Side-chain changes in a minibinder against a Lokiarchaeota MIT domain-containing protein

The starting design is a 78-residue helical minibinder, and in the modelled complex it has no reliable placement on its target, an MIT domain-containing protein from a Lokiarchaeota archaeon. All structures and outcomes here are computed, with nothing measured in the laboratory.

Target sequence: MQAQSDQKLRAPTHLGLLLKEAGSIALQAVNLDKENHPASTIPLYLHAAHLILESTILLTNGQGRFDFVKKAEEYLHRAKALIAQEITRNAEDNRKVTQIVDMSR

Starting binder sequence: PDLLDVLVDVAFDSIGSEKDRKKVKKYVEIIKKSKGKKSEKALKKIKKILEKNGSENDEIGDVLVEMLEEYIEEKNKQ

Here is the predicted structure of the unmutated complex.
């Protein structure tokens, strides 16, 4: 019994606002990801995924909750991959610095 | 694979016309690849298809249209 959305056709809803914000942030994340800016990209994917997951609480069974959860998981997996790449790169940089110091001795 | 693709699939989940679903996906790709008049025309086509299919998934359809409008506006700034 969800009659309140019928009062004003096409009025904004909380679900609509969450998904619109998530989409805007995801677009920014994808663009920064393409430009290889991982420090800026990581929090945007996490934020977009968070907003999508919040929106799934408002979905009914017929509105594709699993599809939205799946998309949020994709953004989380991409953020995790970028974090792992940054950890690996930092470890490689530290090894190179150690190598240079050792050679100067 | 962005949120637009998920919104299309969800908005058309209860629609029996596979042709309409494919048309909307095609118009979304045109919007992604084009600017200006071509993108605006593609959006008009999407709106007509959503209106033809009635009030089912109206909320998700509205979000799809709003996001496509924002996407077009953002591309036009570039």
């Amino acid at each position: 019994m969800q009659a309140q959305s019928d009062q004003k056709l096409r009025a904004p809803t909380h679900l609509g606002l969450l998904l619109k914000e998530a989409g805007s942030i995801a677009l920014q994340a994808v663009n920064l990801d393409k430009e290889n800016h991982p420090a800026s990209t990581i929090p945007l994917y996490l934020h977009a995924a968070h907003l999508i997951l919040e929106s799934t609480i408002l979905l009914t069974n017929g509105q594709g909750r699993f599809d939205f959860v799946k998309k949020a998981e994709e953004y989380l997996h991409r953020a995790k991959a970028l974090i792992a790449q940054e950890i690996t790169r930092n470890a490689e940089d530290n090894r190179k610095v150690t190598q240079i110091v050792d050679m100067s001795r | 694979p962005d949120l637009l693709d998920v919104l299309v699939d969800v908005a058309f989940d209860s629609i029996g016309s596979e042709k309409d679903r494919k048309k909307v996906k095609k118009y979304v790709e045109i919007i992604k690849k084009s600017k200006g008049k071509k993108s605006e025309k593609a959006l008009k086509k999407i709106k007509k298809i959503l209106e033809k299919n009635g009030s089912e998934n109206d909320e998700i359809g509205d979000v799809l249209v709003e996001m496509l409008e924002e996407y077009i506006e953002e591309k036009n700034k570039q």

Each variant is built on the current lead, the best design up to that point, and compared with it. Changes are always made in the binder.

1. The first variant changes V to H at position 63, in helix 4. With the starting placement uncertain, V63 has no assignable partners. Judged against the starting design, the change confers diminished predicted binding. The binder still finds no definite position, so contacts cannot explain the result, and V63 stays.

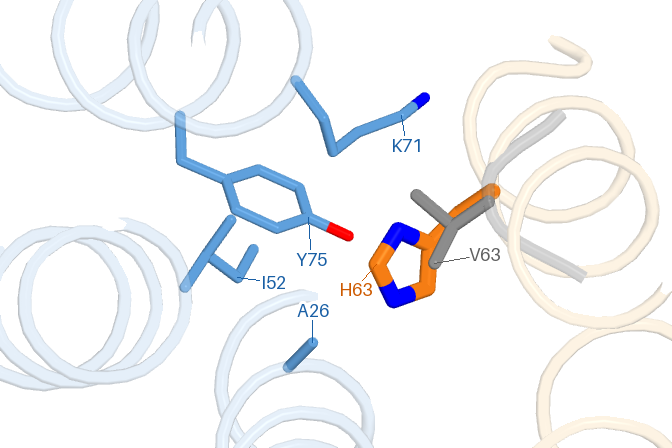
V to H at position 63, with the old binder laid onto the new pose, the old side chain gray, the new one orange and target A26, I52, K71 and Y75 blue. Here and below, any dashes link polar atoms that lie close in one sampled model; the discussion ignores those that don't recur across predictions.

2. Next come D to W at loop position 2 and M to I at position 67 in helix 4, neither with known partners. Predicted affinity goes down. The placement remains unresolved, leaving no structural explanation, and both changes are dropped.

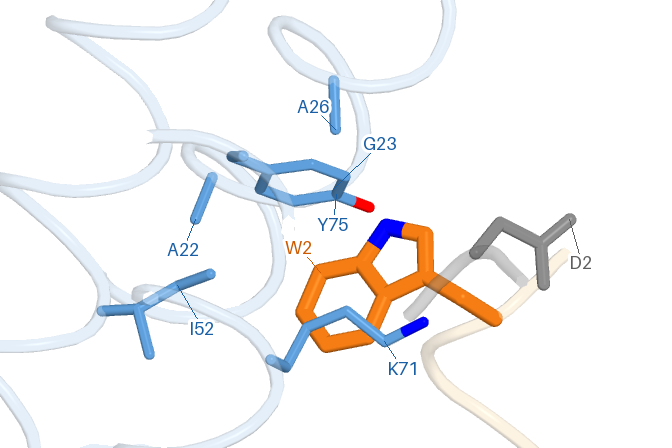
D to W at position 2, with target A22, G23, A26, I52, K71 and Y75.

3. This variant combines D to K at position 13 in helix 1 with S to L at loop position 55, again without defined starting contacts. For the binder carrying both, predicted association is favored over the current lead. A definite placement emerges: K13 lies against target Q63 and forms a salt bridge with target D67, while L55 makes no consistent contact. Reversing the charge plausibly turns repulsion from that aspartate into attraction, although the two changes are not separated here. Both carry forward.

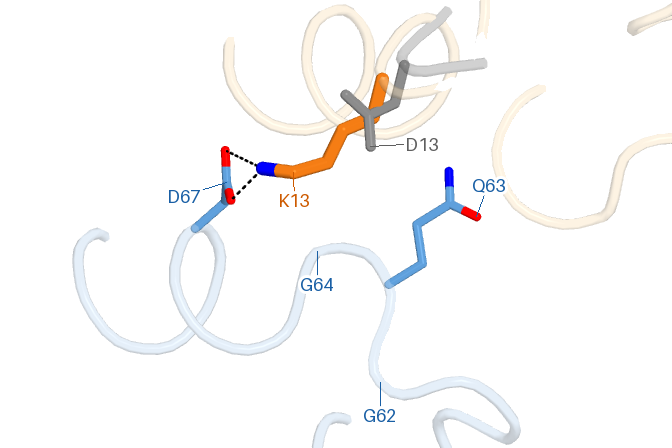
D to K at position 13, with target G62, Q63, G64 and D67.

4. K to A at position 13 shortens the side chain that meets target Q63 and D67. Modelled affinity for the target worsens greatly. The binder loses its defined placement, which suggests that the lysine's reach and charge help anchor it. Merely removing the original acid is apparently insufficient, and K13 stays.

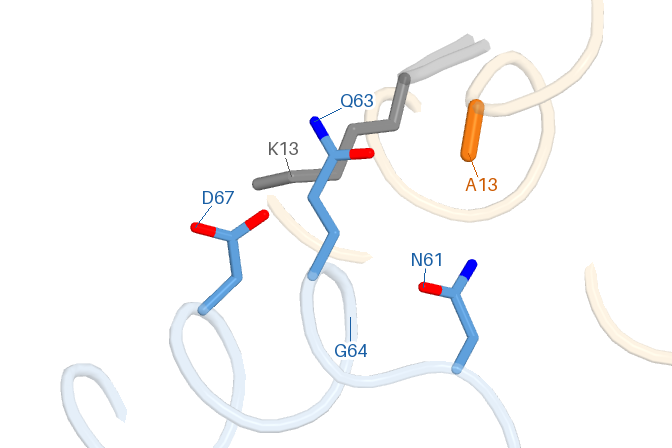
K to A at position 13, with target N61, Q63, G64 and D67.

5. V to F at position 6 alters a helix 1 residue resting on target D67, F68 and K71. The change is expected to strengthen the complex. F6 keeps the same partners, but the binder shifts. Its L3, L7 and E59 gain contacts with target G23, L19 and L59, respectively, while some others go, including binder L3 with target F68. The ring probably covers the target phenylalanine and the lysine's hydrocarbon stem more fully than valine can. F6 joins the lead.

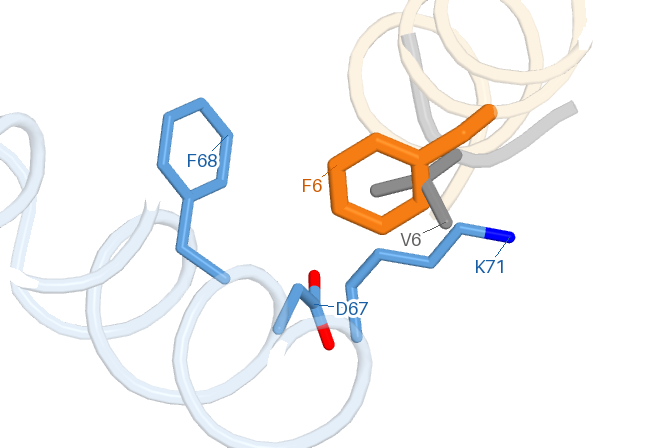
V to F at position 6, with target D67, F68 and K71.

6. M to F at position 67 replaces a side chain touching target L19. Compared with the current lead, it confers diminished predicted binding. F67 reaches target L19 and G23, but binder L7 loses its contact with L19. A rigid ring may fit this shared surface less easily than flexible methionine, which is retained.

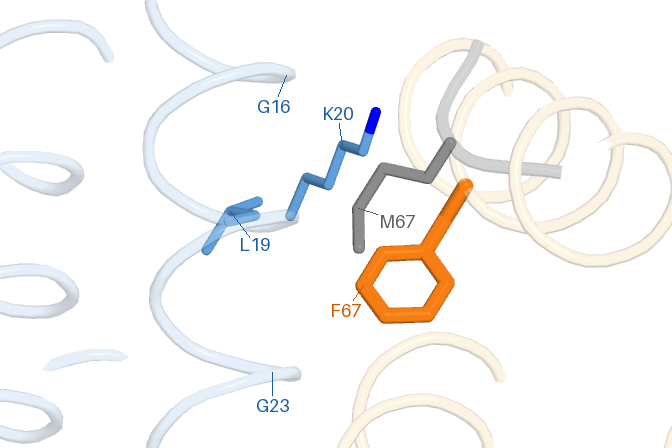
M to F at position 67, with target G16, L19, K20 and G23.

7. Helix 4 receives V to I at position 63 and E to K at position 66. V63 sits on target L15 and L19, while E66 touches target P12 and hydrogen-bonds to target T13, including its backbone. Predicted affinity falls sharply, and the placement becomes uncertain. Extra bulk at 63 or the loss of a hydrogen-bond acceptor at 66 could be responsible. Neither change is kept.

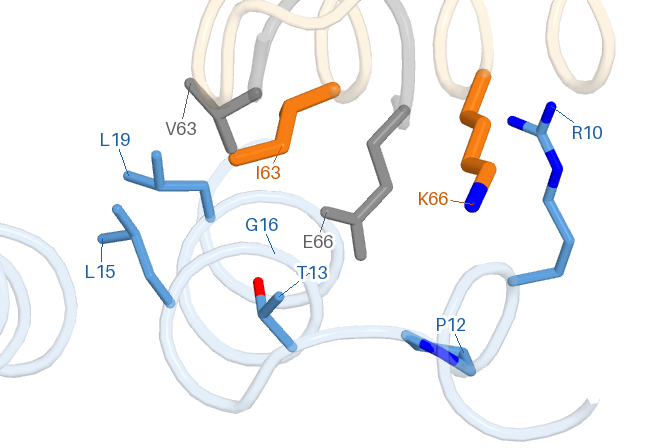
V to I at position 63 and E to K at position 66, with target P12, T13, L15 and L19.

8. Helix 1 receives L to M at position 3 and V to Y at position 10. L3 contacts target A22, G23 and K71, and V10 contacts target D67. With this pair, predicted association is about on par with the current lead. M3 trades target A22 for I52, and Y10 adds target G64 and F68, but binder L7 leaves target L19 and F68. Gains and losses may cancel, and the lead is unchanged.

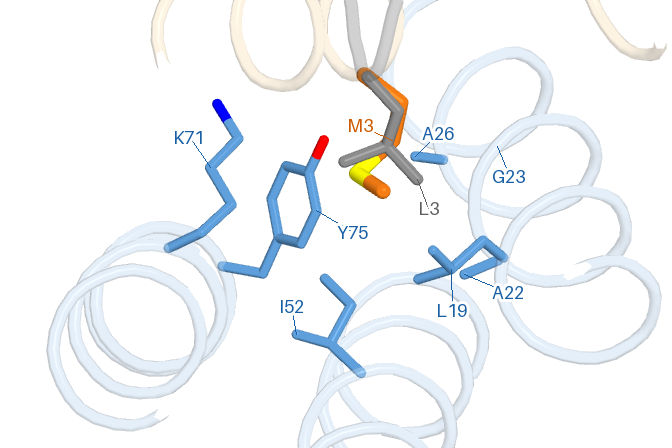
L to M at position 3, with target A22, G23, I52 and K71.

9. P to G at position 1 and D to H at position 2 alter terminal loop residues with no lasting target contact. Computed affinity worsens. G1 stays unengaged, and H2 only grazes target V30 and K71. The contacts explain little, though glycine may loosen a terminus that proline restrains. Both changes are discarded.

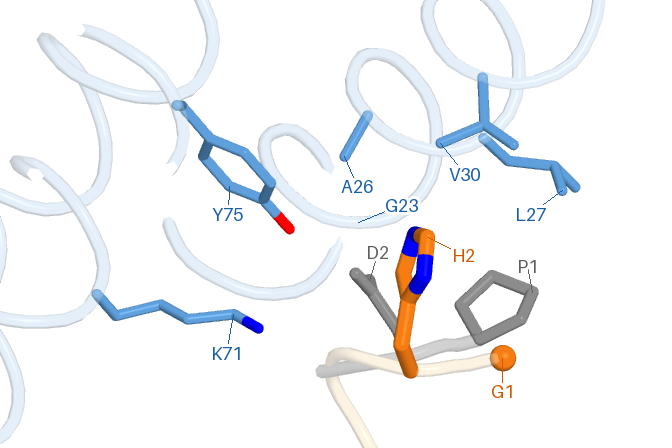
P to G at position 1 and D to H at position 2, with target L27, V30, K71 and Y75.

10. L to F at position 3 revisits the residue on target A22, G23 and K71. This change is expected to strengthen the complex greatly. The binder shifts, and F3 settles against target A22, G23, A26, I52 and Y75. Glycine and alanine leave room on a helix surface, so the ring likely fills a hollow bordered by the larger residues. Binder S14 also gains a hydrogen bond to the backbone of target G62, while binder L7 loses contacts. F3 carries forward.

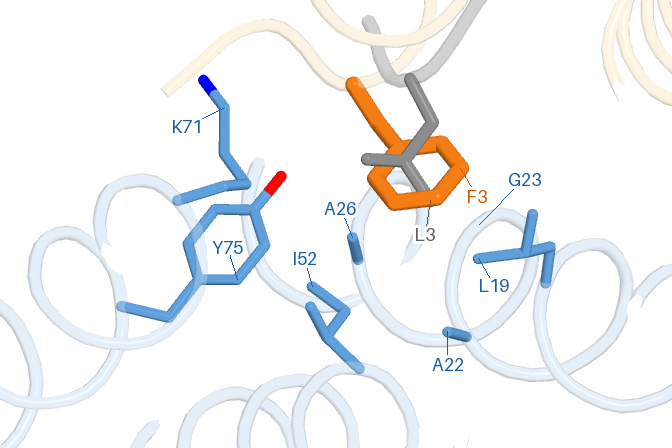
L to F at position 3, with target A22, G23, A26, I52 and Y75.

11. P to S at position 1 changes a residue whose backbone now hydrogen-bonds to target Y75. Judged against the current lead, serine confers weaker predicted binding. S1 has no stable partner, and binder F3 loses target A26. Proline's restricted backbone may help position the terminus and the nearby ring, consistent with the glycine variant. P1 remains.

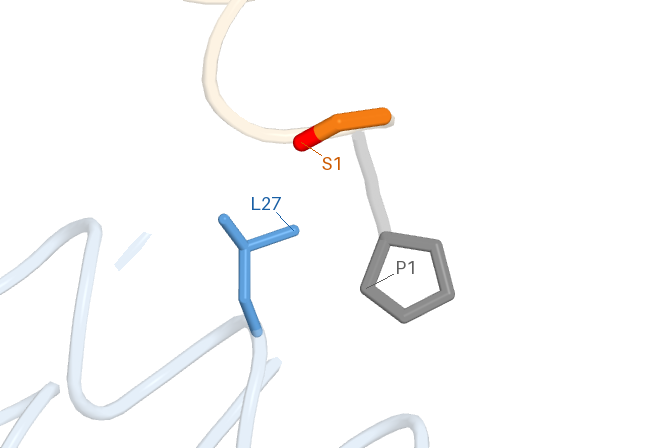
P to S at position 1, with the old binder laid onto the new pose and target L27 shown.

12. F to I at position 3 comes with E to K at position 59 in helix 4. F3 occupies the hollow around target G23, while E59 hydrogen-bonds to target T13 and touches target L15. Predicted affinity drops steeply. I3 meets only target G23 and L27, and K59 keeps only L15. Poorer filling of the hollow is a likely cause, but the charge reversal may contribute. The lead stands.

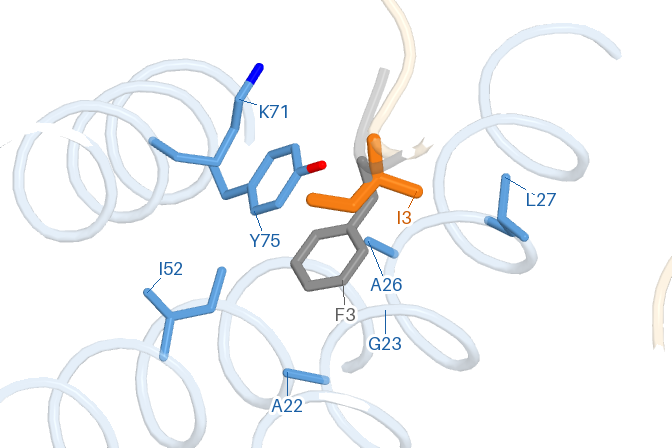
F to I at position 3, with target A22, G23, A26, L27, I52 and Y75.

13. Helix 4 now takes D to S at position 62 and M to N at position 67. D62 forms a salt bridge with target R10, and M67 lies across target K20, G23 and L27. For this binder, predicted association is strongly disfavored relative to the current lead. S62 still hydrogen-bonds to target R10, whereas N67 merely brushes the target helix. A short polar amide probably replaces methionine's nonpolar surface poorly, though the lost salt bridge may also matter. Neither change is adopted.

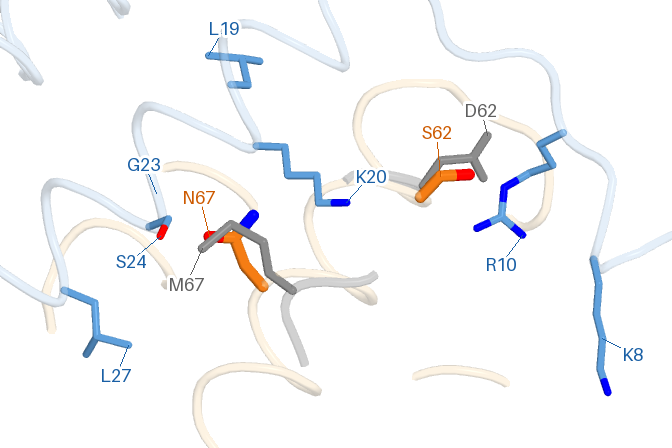
D to S at position 62 and M to N at position 67, with target R10, L19, K20, G23, S24 and L27.

14. V to Q at position 63 replaces a residue now seated on target G16, L19 and K20. Modelled affinity worsens greatly. The glutamine retains G16 and L19 but loses K20, and binder F3 slips from target A22 and A26. Where helices approach closely, a longer polar side chain may disturb packing some distance away. V63 is kept.

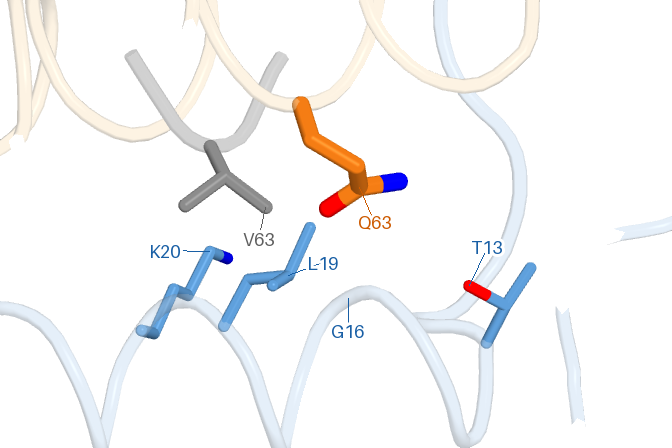
V to Q at position 63, with target T13, G16, L19 and K20.

15. F to W at position 3 enlarges the ring touching target A22, G23, A26, I52 and Y75. The change is expected to weaken the complex. W3 gains target L19 and K71 but gives up A26 and Y75, and binder M67 loses target L27. Tryptophan seems too large to sit as phenylalanine does, and F3 stays.

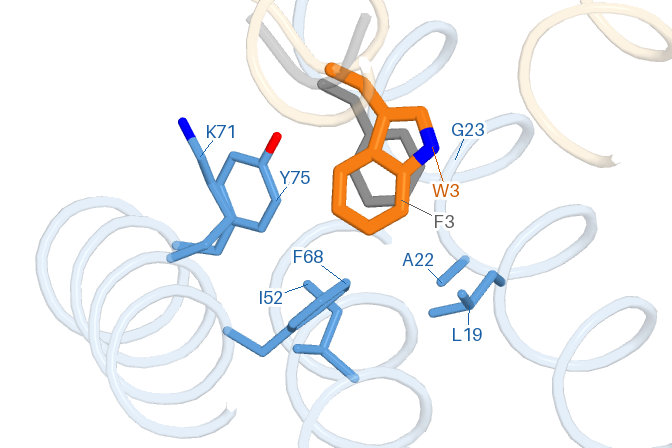
F to W at position 3, with target L19, A22, G23, I52, K71 and Y75.

16. F to W at position 6 accompanies E to M at position 59. F6 contacts target D67, F68 and K71, and E59 contacts target T13 and L15. Predicted affinity goes down. W6 exchanges target D67 for L19, while M59 lies on target L15, G16 and L19 without the hydrogen bond. Binder V10 also loses target F68. The two new side chains may crowd the region around L19, but their effects cannot be separated. Both are dropped.

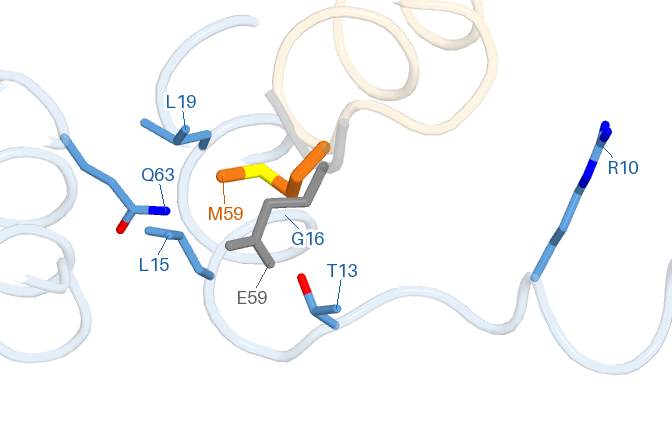
E to M at position 59, with target T13, L15, G16 and L19.

17. P to M at position 1 is paired with F to L at position 3. The P1 backbone bonds to target Y75, and F3 fills the adjoining hollow. With these changes, predicted association is strongly disfavored relative to the current lead. M1 reaches target V30, Y45, E74 and Y75, but L3 touches only target A22 and K71. New contacts at the terminus apparently cannot make up for losing the ring and the proline. The lead keeps both original residues.

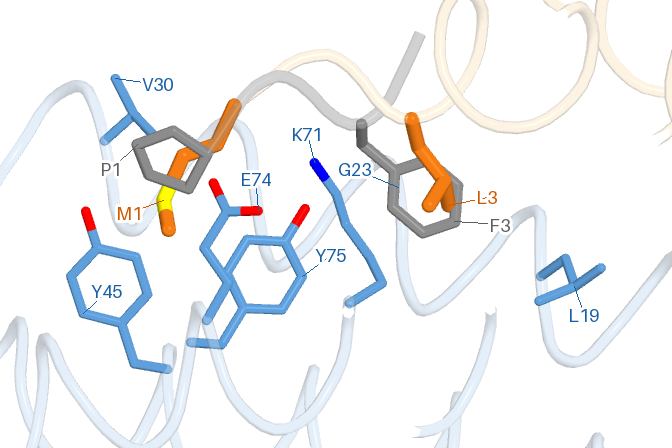
P to M at position 1 and F to L at position 3, with target G23, V30, Y45, K71, E74 and Y75.

18. E to T at position 59 and D to N at position 62 replace two acids, the first touching target T13 and L15, the second paired with target R10. Computed affinity improves. T59 keeps only L15, and N62 has no persistent contact, so local contacts do not explain the gain. Farther away, binder D2 and L4 gain target L27, and F3 trades target A22 for K71, perhaps reflecting a better overall fit. Both changes are kept.

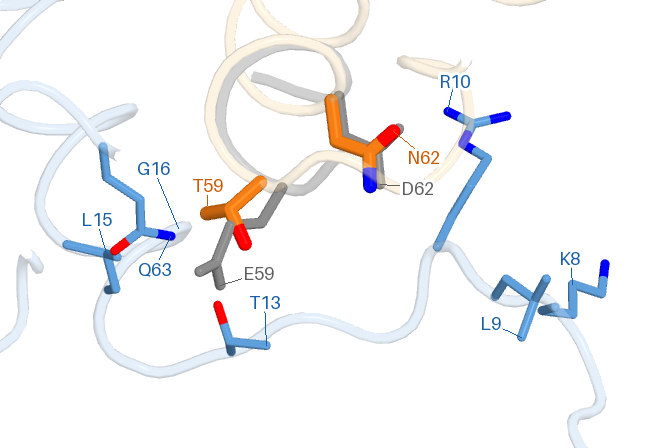
E to T at position 59 and D to N at position 62, with target L9, R10, T13 and L15.

Variant 18 is the best design overall, with a confidently modelled interface and far better predicted binding than the start. It carries L to F at position 3, V to F at 6, D to K at 13, S to L at 55, E to T at 59 and D to N at 62.

Final binder sequence: PDFLDFLVDVAFKSIGSEKDRKKVKKYVEIIKKSKGKKSEKALKKIKKILEKNGLENDTIGNVLVEMLEEYIEEKNKQ

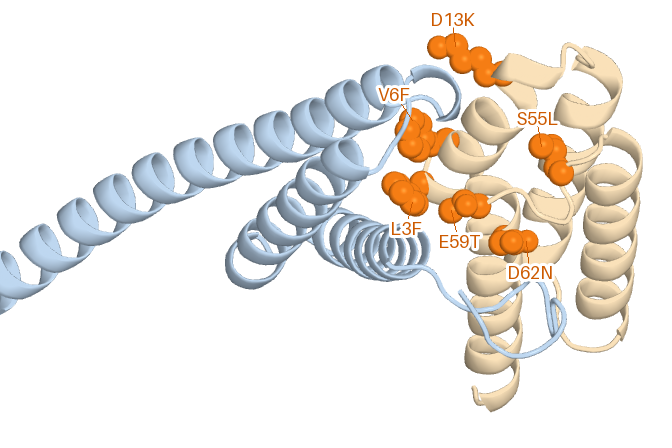
The whole final complex, with the target pale blue, the binder pale orange and side chains that differ from the start as orange spheres.

The predictions favor a binder that lays helices 1 and 4 over a largely nonpolar surface. On helix 1, position 3 prefers phenylalanine against target G23, A26, K71 and Y75. A second phenylalanine at position 6 joins binder L7 and V10 around target F68, and position 13 favors a lysine that pairs with target D67. On helix 4, compact valine at 63 suits target G16, L19 and K20, and flexible methionine at 67 suits target G23 and L27. The final model adds salt bridges from binder E66 and E70 to target K20, and from binder E69 to target R10. Proline is favored at position 1, and neutral T59 and N62 are favored as a pair.

The predictions argue against tryptophan at position 3, removing the lysine at 13, larger polar residues at 63 and phenylalanine at 67. Aliphatic replacements for F3, tryptophan at 6, lysine at 66 and asparagine at 67 also look unfavorable, though most of that evidence comes from paired changes.